Mutating a minibinder against a Sel1 repeat family protein

The target is a Sel1 repeat family protein from an Alphaproteobacteria bacterium.

Target sequence: MHGKCLRRRRRRSRTGVGAHPAGKRGHMDIQAIHDHAVQVLAGKVPGTDRSAARALFAENAARGHVGSMVFLGIVLLDGVHGPQDIPAGVVWVRKAADAGHSEGEFLLGMCLAEGTGMERDLEQAIVWLRRAADKGHEEASFIFAELARRGHSDI

Starting binder: MKRILSFFAPRLLYMFFKVRGELTPAVREQLKQMVREILEQIDDPPFRDPDVRVTYDPDDGTLYFDINGERYTLEEILELFLRSRVVLFEA

A model of the two together, with the target as the first chain:
């Protein structure tokens, strides 16, 4: 199981969880690299600069690790511990959203709502926010409920 | 301008803290700074020059943010921020 058993919890959906393929000798476990990169970003790895997390996420994202696409998108969009690169960040956020990752869907929805790295499109933002909310993403559910309360969701 | 994504850094650090239970001085100061940046983007209610303190309650395992004499969880702060962003979506 490579599942994200933490994806429905408020905070635990940000910590990817996966299974190790037994036959991949000589390669670091893609999930273990992700988990390590999270610790590097948080400043929990002595002797390793936080900026090193970006390269780890990038390598993992290129190998198809969707949770790493999310973190890479975040650090590129925010410019934390490295230069901001909004166009690149949007590319990775969209890849994560297209893969059905609820945090990626939430991020894409918010980028569309604000016009971050793309033309502002609130109707498309609501589509992506609903997808994330339907998967139990709490912040997406909150935003969607607020939009409905204010008359924007055509509910 | 870093409007929407200001809330991810404290979510990440808080999530990591919940897993590891370590509130180092460096993490505490990062959380304070990130929360201040979020608060500066909230217009209702406005937070003018917020005094942010981070308190760990070991009995319930929760980080609290004491802001100008009132206590918040990170979830509560993020909901205030998200509500303020919805107002901007209408512009």
């Amino acid at each position: 199981m490579h599942g994200k058993c933490l994806r429905r919890r408020r905070r635990r959906s940000r910590t990817g969880v996966g299974a190790h393929p037994a036959g991949k000798r000589g390669h670091m476990d893609i999930q273990a690299i992700h988990d390590h990169a999270v610790q590097v970003l948080a400043g929990k790895v002595p002797g390793t600069d936080r900026s090193a997390a970006r390269a780890l996420f990038a390598e993992n994202a290129a190998r198809g690790h969707v949770g790493s696409m999310v973190f890479l998108g975040i650090v590129l969009l925010d410019g934390v511990h490295g230069p901001q690169d909004i166009p690149a960040g949007v590319v990775w956020v969209r890849k994560a959203a297209d893969a059905g990752h609820s945090e990626g869907e939430f991020l894409l929805g918010m980028c569309l709502a604000e016009g971050t790295g793309m033309e502002r499109d609130l109707e498309q933002a609501i589509v992506w926010l609903r997808r994330a909310a339907d998967k139990g993403h709490e912040e997406a559910s909150f935003i969607f409920a607020e939009l409905a309360r204010r008359g924007h969701s055509d509910i | 301008m870093k409007r929407i994504l200001s809330f991810f850094a404290p979510r990440l650090l808080y999530m990591f803290f919940k897993v590891r239970g370590e509130l180092t001085p460096a993490v505490r100061e990062q959380l304070k700074q990130m929360v201040r940046e979020i608060l500066e983007q909230i217009d209702d209610p406005p937070f003018r020059d917020p005094d942010v303190r981070v308190t760990y309650d070991p009995d319930d395992g929760t980080l609290y943010f004491d802001i100008n004499g009132e206590r918040y969880t990170l979830e509560e702060i993020l909901e205030l921020f998200l509500r303020s962003r919805v107002v901007l979506f209408e512009a």

All structures and outcomes here are model predictions, and none has been checked in the lab.

1. The first design changes binder Lys18 to Glu and Leu78 to Tyr. Lys18 has no lasting target contact, and Leu78 grazes target Glu139. The pair is predicted to impair binding, so the starting binder remains the running best. The variant cannot be placed reliably, and neither mutation can be singled out.

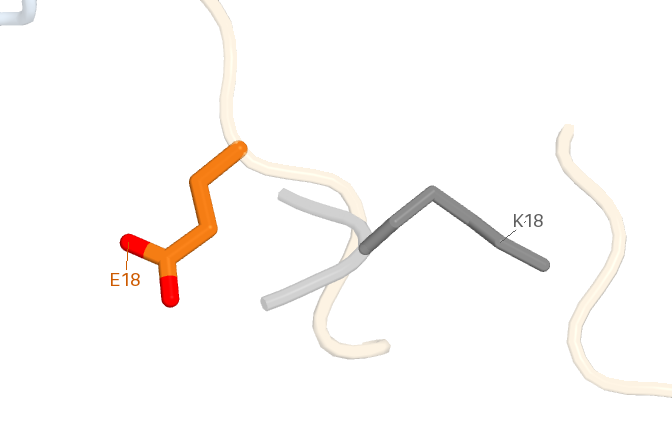
Lys18 to Glu on the earlier pose, with the old side chain gray, the new one orange, and no target residue (blue in these close-ups) near enough to draw. These views use one predicted model apiece and draw its polar contacts as dashes; the text goes by what most predictions agree on, which may be fewer bonds.

2. Next is Ala9 to Arg, at a position in the binder's first helix with no regular target contact. If this mutation were made, binding would be expected to suffer, so it is dropped. The pose is uncertain, leaving no contacts to explain why.

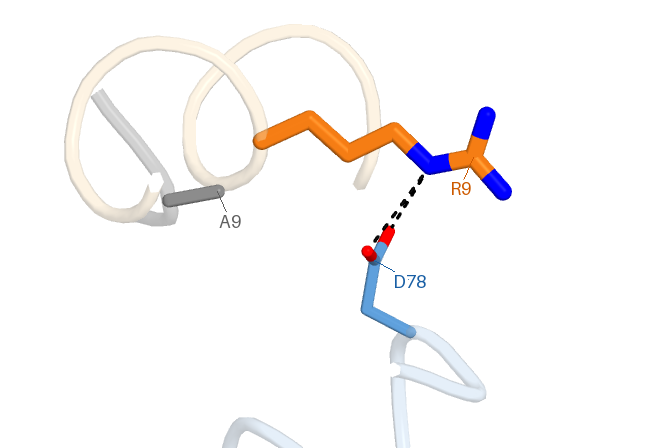
Ala9 to Arg, with target Asp78.

3. This design combines Ile4 to Lys and Arg85 to Tyr. Ile4 rests against target Met110 and Glu114, and Arg85 forms a salt bridge with that glutamate. The pair vs. the running best on predicted binding: a large advantage to the running best. No dependable pose emerges. Putting a charge beside the greasy Met110 may be costly, but the two effects cannot be separated.

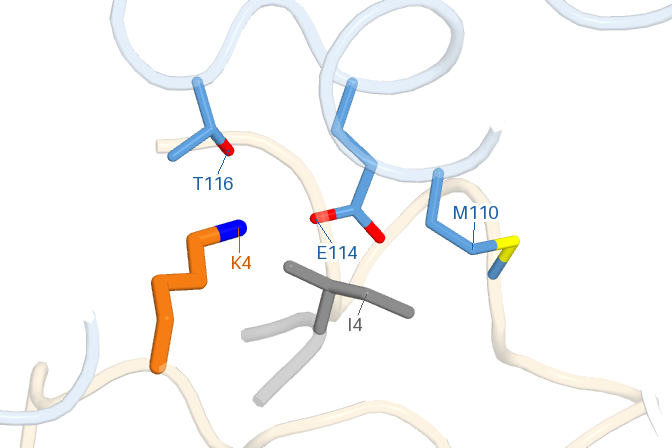
Ile4 to Lys on the earlier pose, with target Met110, Glu114 and Thr116.

4. The mutations are Leu82 to Phe and Val87 to Asp. Leu82 nestles against target Glu139, Phe142 and Ile143, while Val87 brushes target Arg150. With both, the binder's predicted hold loosens greatly, and neither is kept. The placement is unreliable. The ring may crowd a leucine-sized site, or aspartate, a poor helix former, may unsettle the third helix.

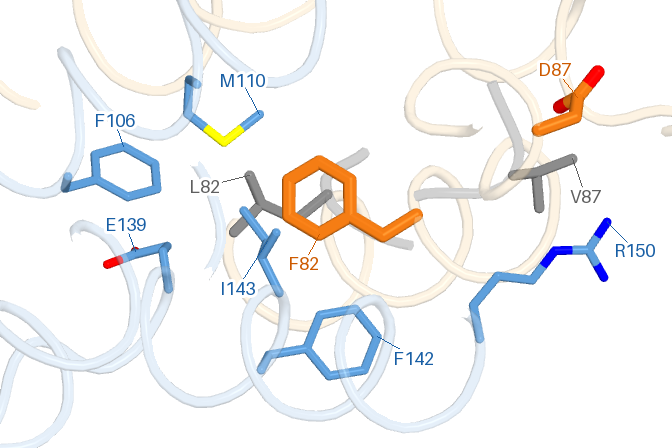
Leu82 to Phe and Val87 to Asp, with target residues including Glu139, Phe142, Ile143 and Arg150.

5. Here we have Lys18 to Glu, Ala26 to Glu and Gln30 to Glu. Only Gln30 reaches the target, lightly touching its Arg50. So here's the deal with this variant: it is predicted to bind better and becomes the running best. Glu30 makes a salt bridge with Arg50, while the other new glutamates stay clear. The pose shifts, giving binder Arg3 a hydrogen bond to the backbone of target Asp78 but separating binder Phe8 from target Ile74 and binder Arg11 from target Glu103. The new charge pair is a plausible contributor, though it is not tested alone.

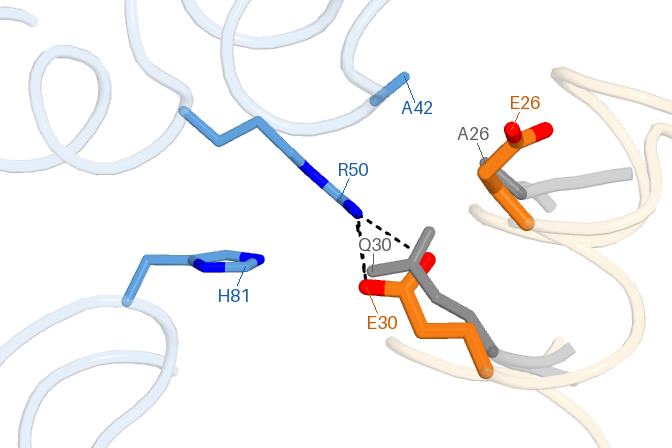
Gln30 to Glu and Ala26 to Glu, with target Ala42, Arg50 and His81.

6. Now take Arg11 to Lys, Leu78 to Met and Leu88 to Pro. Arg11 currently has no stable partner, Leu78 skims target Glu139, and the Leu88 backbone hydrogen-bonds to target Arg120. The combination is predicted to impair binding severely and is discarded. No trustworthy pose results. Proline is the natural suspect, since it lacks the backbone NH a helix relies on.

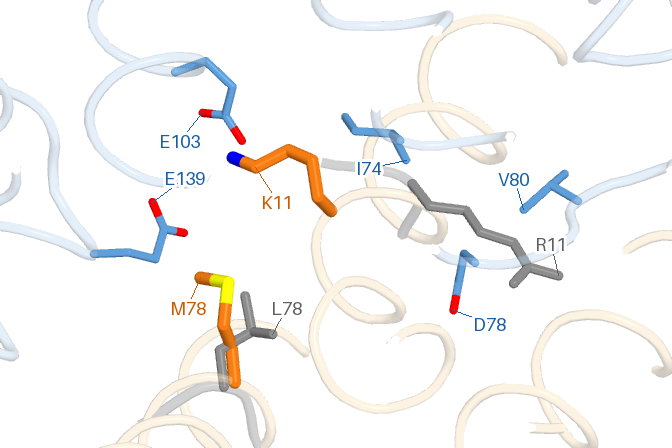
Arg11 to Lys and Leu78 to Met on the earlier pose, with target residues including Glu103 and Glu139.

7. This design has Ala9 to Arg, Pro46 to Ala and Glu90 to Leu. Only Glu90 engages the target, through a salt bridge to its Arg150 and a hydrogen bond to its His152. If these mutations were made, binding would be expected to improve, so all three carry forward. Arg9 forms a salt bridge and a backbone hydrogen bond with target Asp78, Leu90 lies against target Leu147, Arg150 and His152, and Ala46 touches no target residue. Binder Arg11 also regains target Glu103. Covering Leu147 may be worth more than the old polar contacts. Arg9 alone fared worse in design 2, so any benefit from it seems to depend on context.

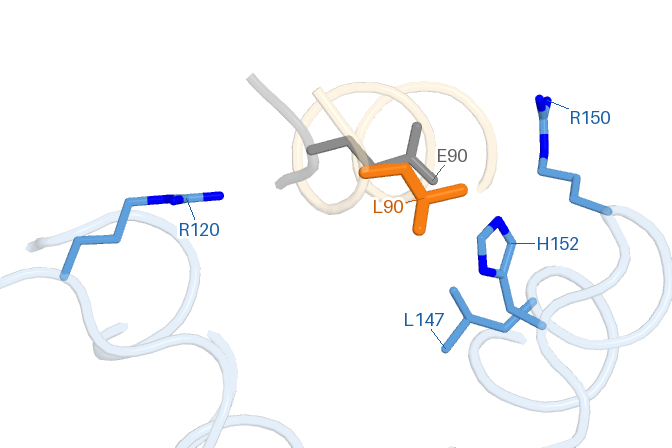
Glu90 to Leu, with target Arg120, Leu147, Arg150 and His152.

8. Next come Tyr72 to Lys and Phe89 to Leu. Tyr72 makes no sustained target contact, whereas Phe89 sits among target Met110, Ala113, Leu122 and Ile143. This pair vs. the running best on modelled binding: the running best wins by a wide margin. In a shifted pose, Leu89 keeps only Ala113 of those partners and adds a backbone hydrogen bond to target Arg120. Leucine probably underfills this hydrophobic pocket, although losing Tyr72 could also disturb the binder's fold.

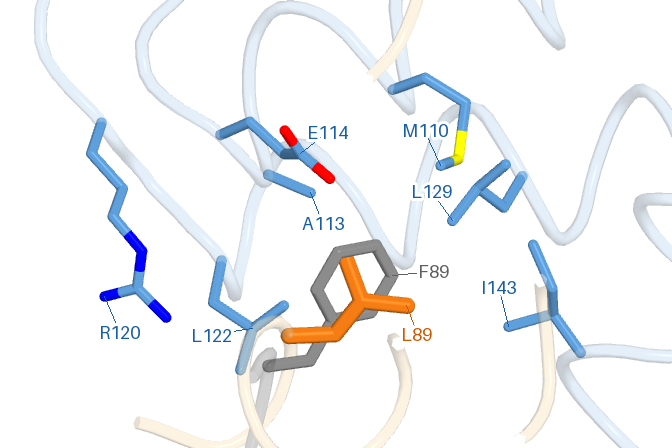
Phe89 to Leu, with target residues including Met110, Ala113, Leu122 and Ile143.

9. The mutations are Phe16 to Val, Arg85 to Asn and Leu90 to Thr. On the target, Phe16 covers Leu41 and Ala42, Arg85 leans on Met110 and pairs with Glu114, and Leu90 meets Leu147, Arg150 and His152. With these changes, the predicted grip loosens sharply, and the design is set aside. The binder moves: Val16 keeps the same partners, Asn85 loses contact, and Thr90 has just a backbone hydrogen bond to target Arg120. All three side chains shrink, so reduced nonpolar coverage is a likely cause.

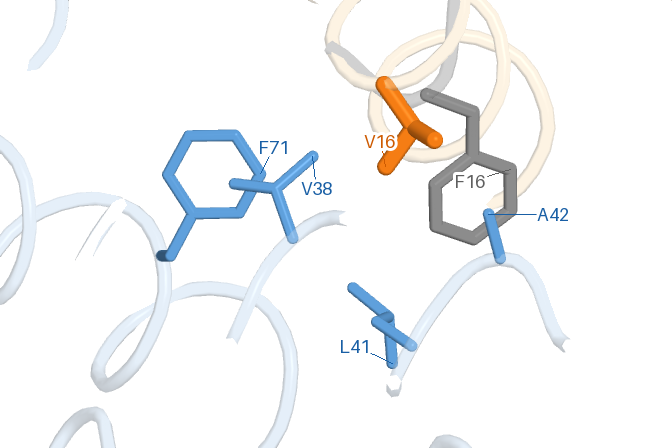
Phe16 to Val, with the old binder laid onto the new pose beside target Val38, Leu41, Ala42 and Phe71.

10. This one combines Phe16 to Tyr, Glu79 to Val and Arg85 to Asn. Phe16 and Arg85 start with the contacts just described, and Glu79 lies against target Phe142. The upshot for this variant: it is expected to bind far worse, and nothing is kept. Without a credible pose the cause is unclear, though Asn85, which suits helices poorly, is shared with design 9.

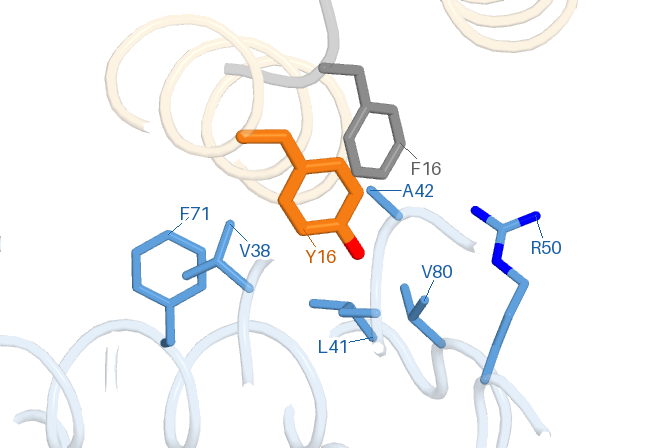
Phe16 to Tyr, with target residues including Val38, Leu41, Ala42 and Phe71.

11. Now try Arg28 to Glu and Arg85 to Leu. Arg28 has no persistent target contact, and Arg85 still engages target Met110 and Glu114. The pair is predicted to improve binding, making this the running best. Glu28 stays off the target and Leu85 only grazes Met110, so the salt bridge appears dispensable. As the pose adjusts, binder Arg3 gains a backbone hydrogen bond with target Glu114, binder Ile4 reaches target Cys111, and binder Arg20 bonds to the backbone of target Gly43. Some packing is lost elsewhere, but this reseating of the first helix may explain the gain.

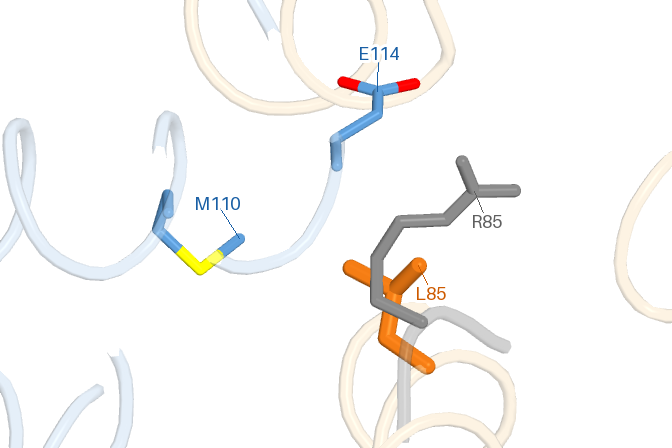
Arg85 to Leu, with target Met110 and Glu114.

12. Here the mutations are Phe7 to Tyr, Arg83 to Gln and Val86 to Ser. On the target, Phe7 touches Phe106 and Glu139, Arg83 lies along Phe142 and salt-bridges Glu146 despite nearby Arg149, and Val86 contacts Ile143, Glu146 and Leu147. If these were made, predicted binding would be badly compromised, so they are left out. Tyr7 retains its neighbors, Gln83 loses the salt bridge, and Ser86 trades its packing for a hydrogen bond to target Arg150. That bond is probably poor compensation for the lost charge pair and hydrophobic cover.

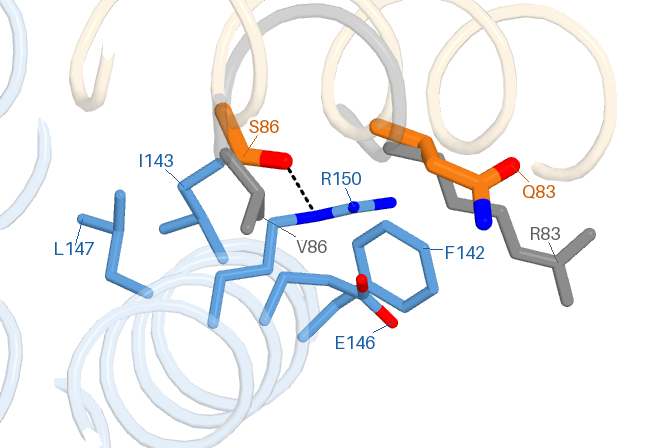
Val86 to Ser and Arg83 to Gln, with target Phe142, Ile143, Glu146, Leu147 and Arg150.

13. Next are Phe16 to Tyr, Arg20 to Ile and Arg83 to Asp. On the target, Phe16 covers Leu41 and Ala42, Arg20 touches Ala42 and bonds to the Gly43 backbone, and Arg83 engages Phe142 and Glu146. This trio vs. the running best on computed binding: the running best stays far ahead. The pose changes, with Tyr16 leaving Leu41 for target Val38, Gln39, Ala42 and Lys44, Ile20 meeting Lys44, and Asp83 pairing with target Arg150. An acid at 83 probably suits Glu146 poorly, though any of the three could be responsible.

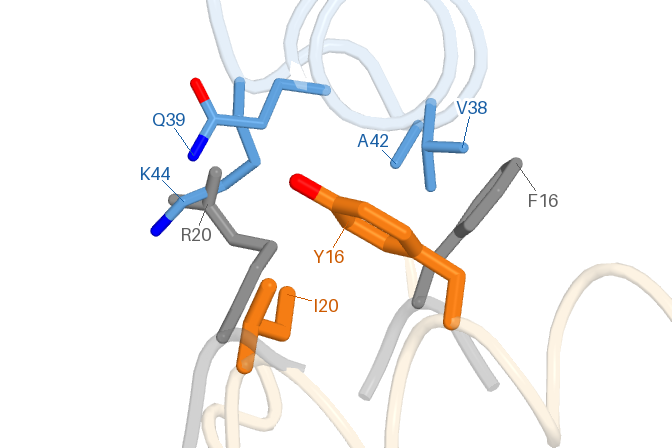
Phe16 to Tyr and Arg20 to Ile, with the old binder laid onto the new pose beside target Val38, Gln39, Ala42 and Lys44.

14. This design pairs Lys2 to Glu with Glu40 to Arg. Lys2 brushes target Glu114 and Thr116, and Glu40 has no regular target partner. With both, the modelled hold loosens, so neither stays. The new side chains make no lasting target contact, binder Arg3 loses its backbone bond with Glu114, and binder Ile4 leaves Thr116. Repulsion between Glu2 and Glu114 could be nudging the helix tip away.

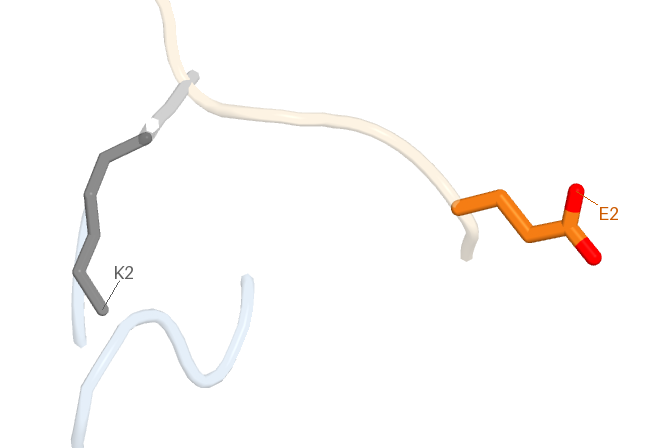
Lys2 to Glu, with the old binder laid onto the new pose and no target residue close enough to draw.

15. Here the only mutation is Leu5 to Lys, where the leucine rests on target Leu77 and Asp78. So here's the deal with the Lys5 variant: it is predicted to bind better, and it is kept. Lys5 touches just Asp78, without a salt bridge. Binder Lys2 and Arg3 gain contacts with target Glu114 as binder Ile4 gives up its packing there, and binder Phe7 reaches target Met110. A positive charge probably suits this acidic neighborhood and lets the helix settle.

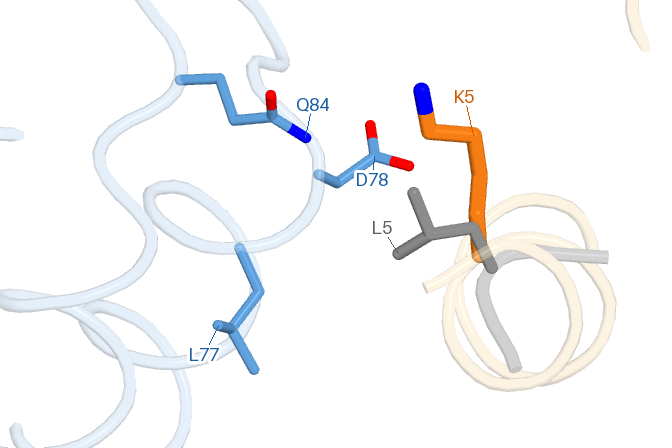
Leu5 to Lys, with target Leu77, Asp78 and Gln84.

The best design overall carries the mutations from designs 5, 7, 11 and 15. Its interface is confidently modelled, and its predicted binding is far better than the starting binder's.

Final binder: MKRIKSFFRPRLLYMFFEVRGELTPEVEEELKQMVREILEQIDDPAFRDPDVRVTYDPDDGTLYFDINGERYTLEEILELFLRSLVVLFLA

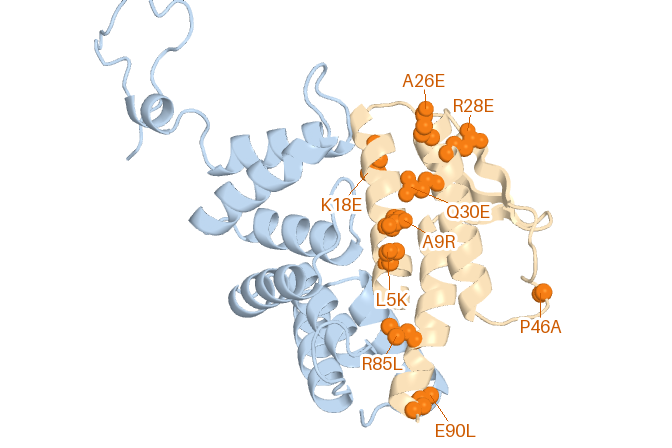
The final complex, with the target pale blue, the binder pale orange and side chains that differ from the start as orange spheres.

So what does this target want? The predictions favor hydrophobic side chains along the binder's first and third helices. In the first, Ile4, Phe7 and Phe8 cover the target patch around Phe106 and Met110, while Leu12, Met15 and Phe16 cover target Val38, Leu41, Ala42 and Phe71. In the third, Leu82, Val86 and Leu90 follow target Phe142, Ile143 and Leu147, and the large ring of Phe89 fills the pocket by target Ala113 and Leu122.

Around that core, they favor basic binder residues facing target acids: Arg3 at Glu114, Lys5 and Arg9 at Asp78, Arg11 at Glu103, and Arg83 at Glu146. Binder position 85 can do without its salt bridge when it holds leucine.

They disfavor smaller or more polar replacements at binder positions 4, 16, 86, 89 and 90, extra bulk at 82, an acid at 2 or 83, asparagine at 85 and proline at 88. These warnings all come from combined mutations, so each is tentative on its own.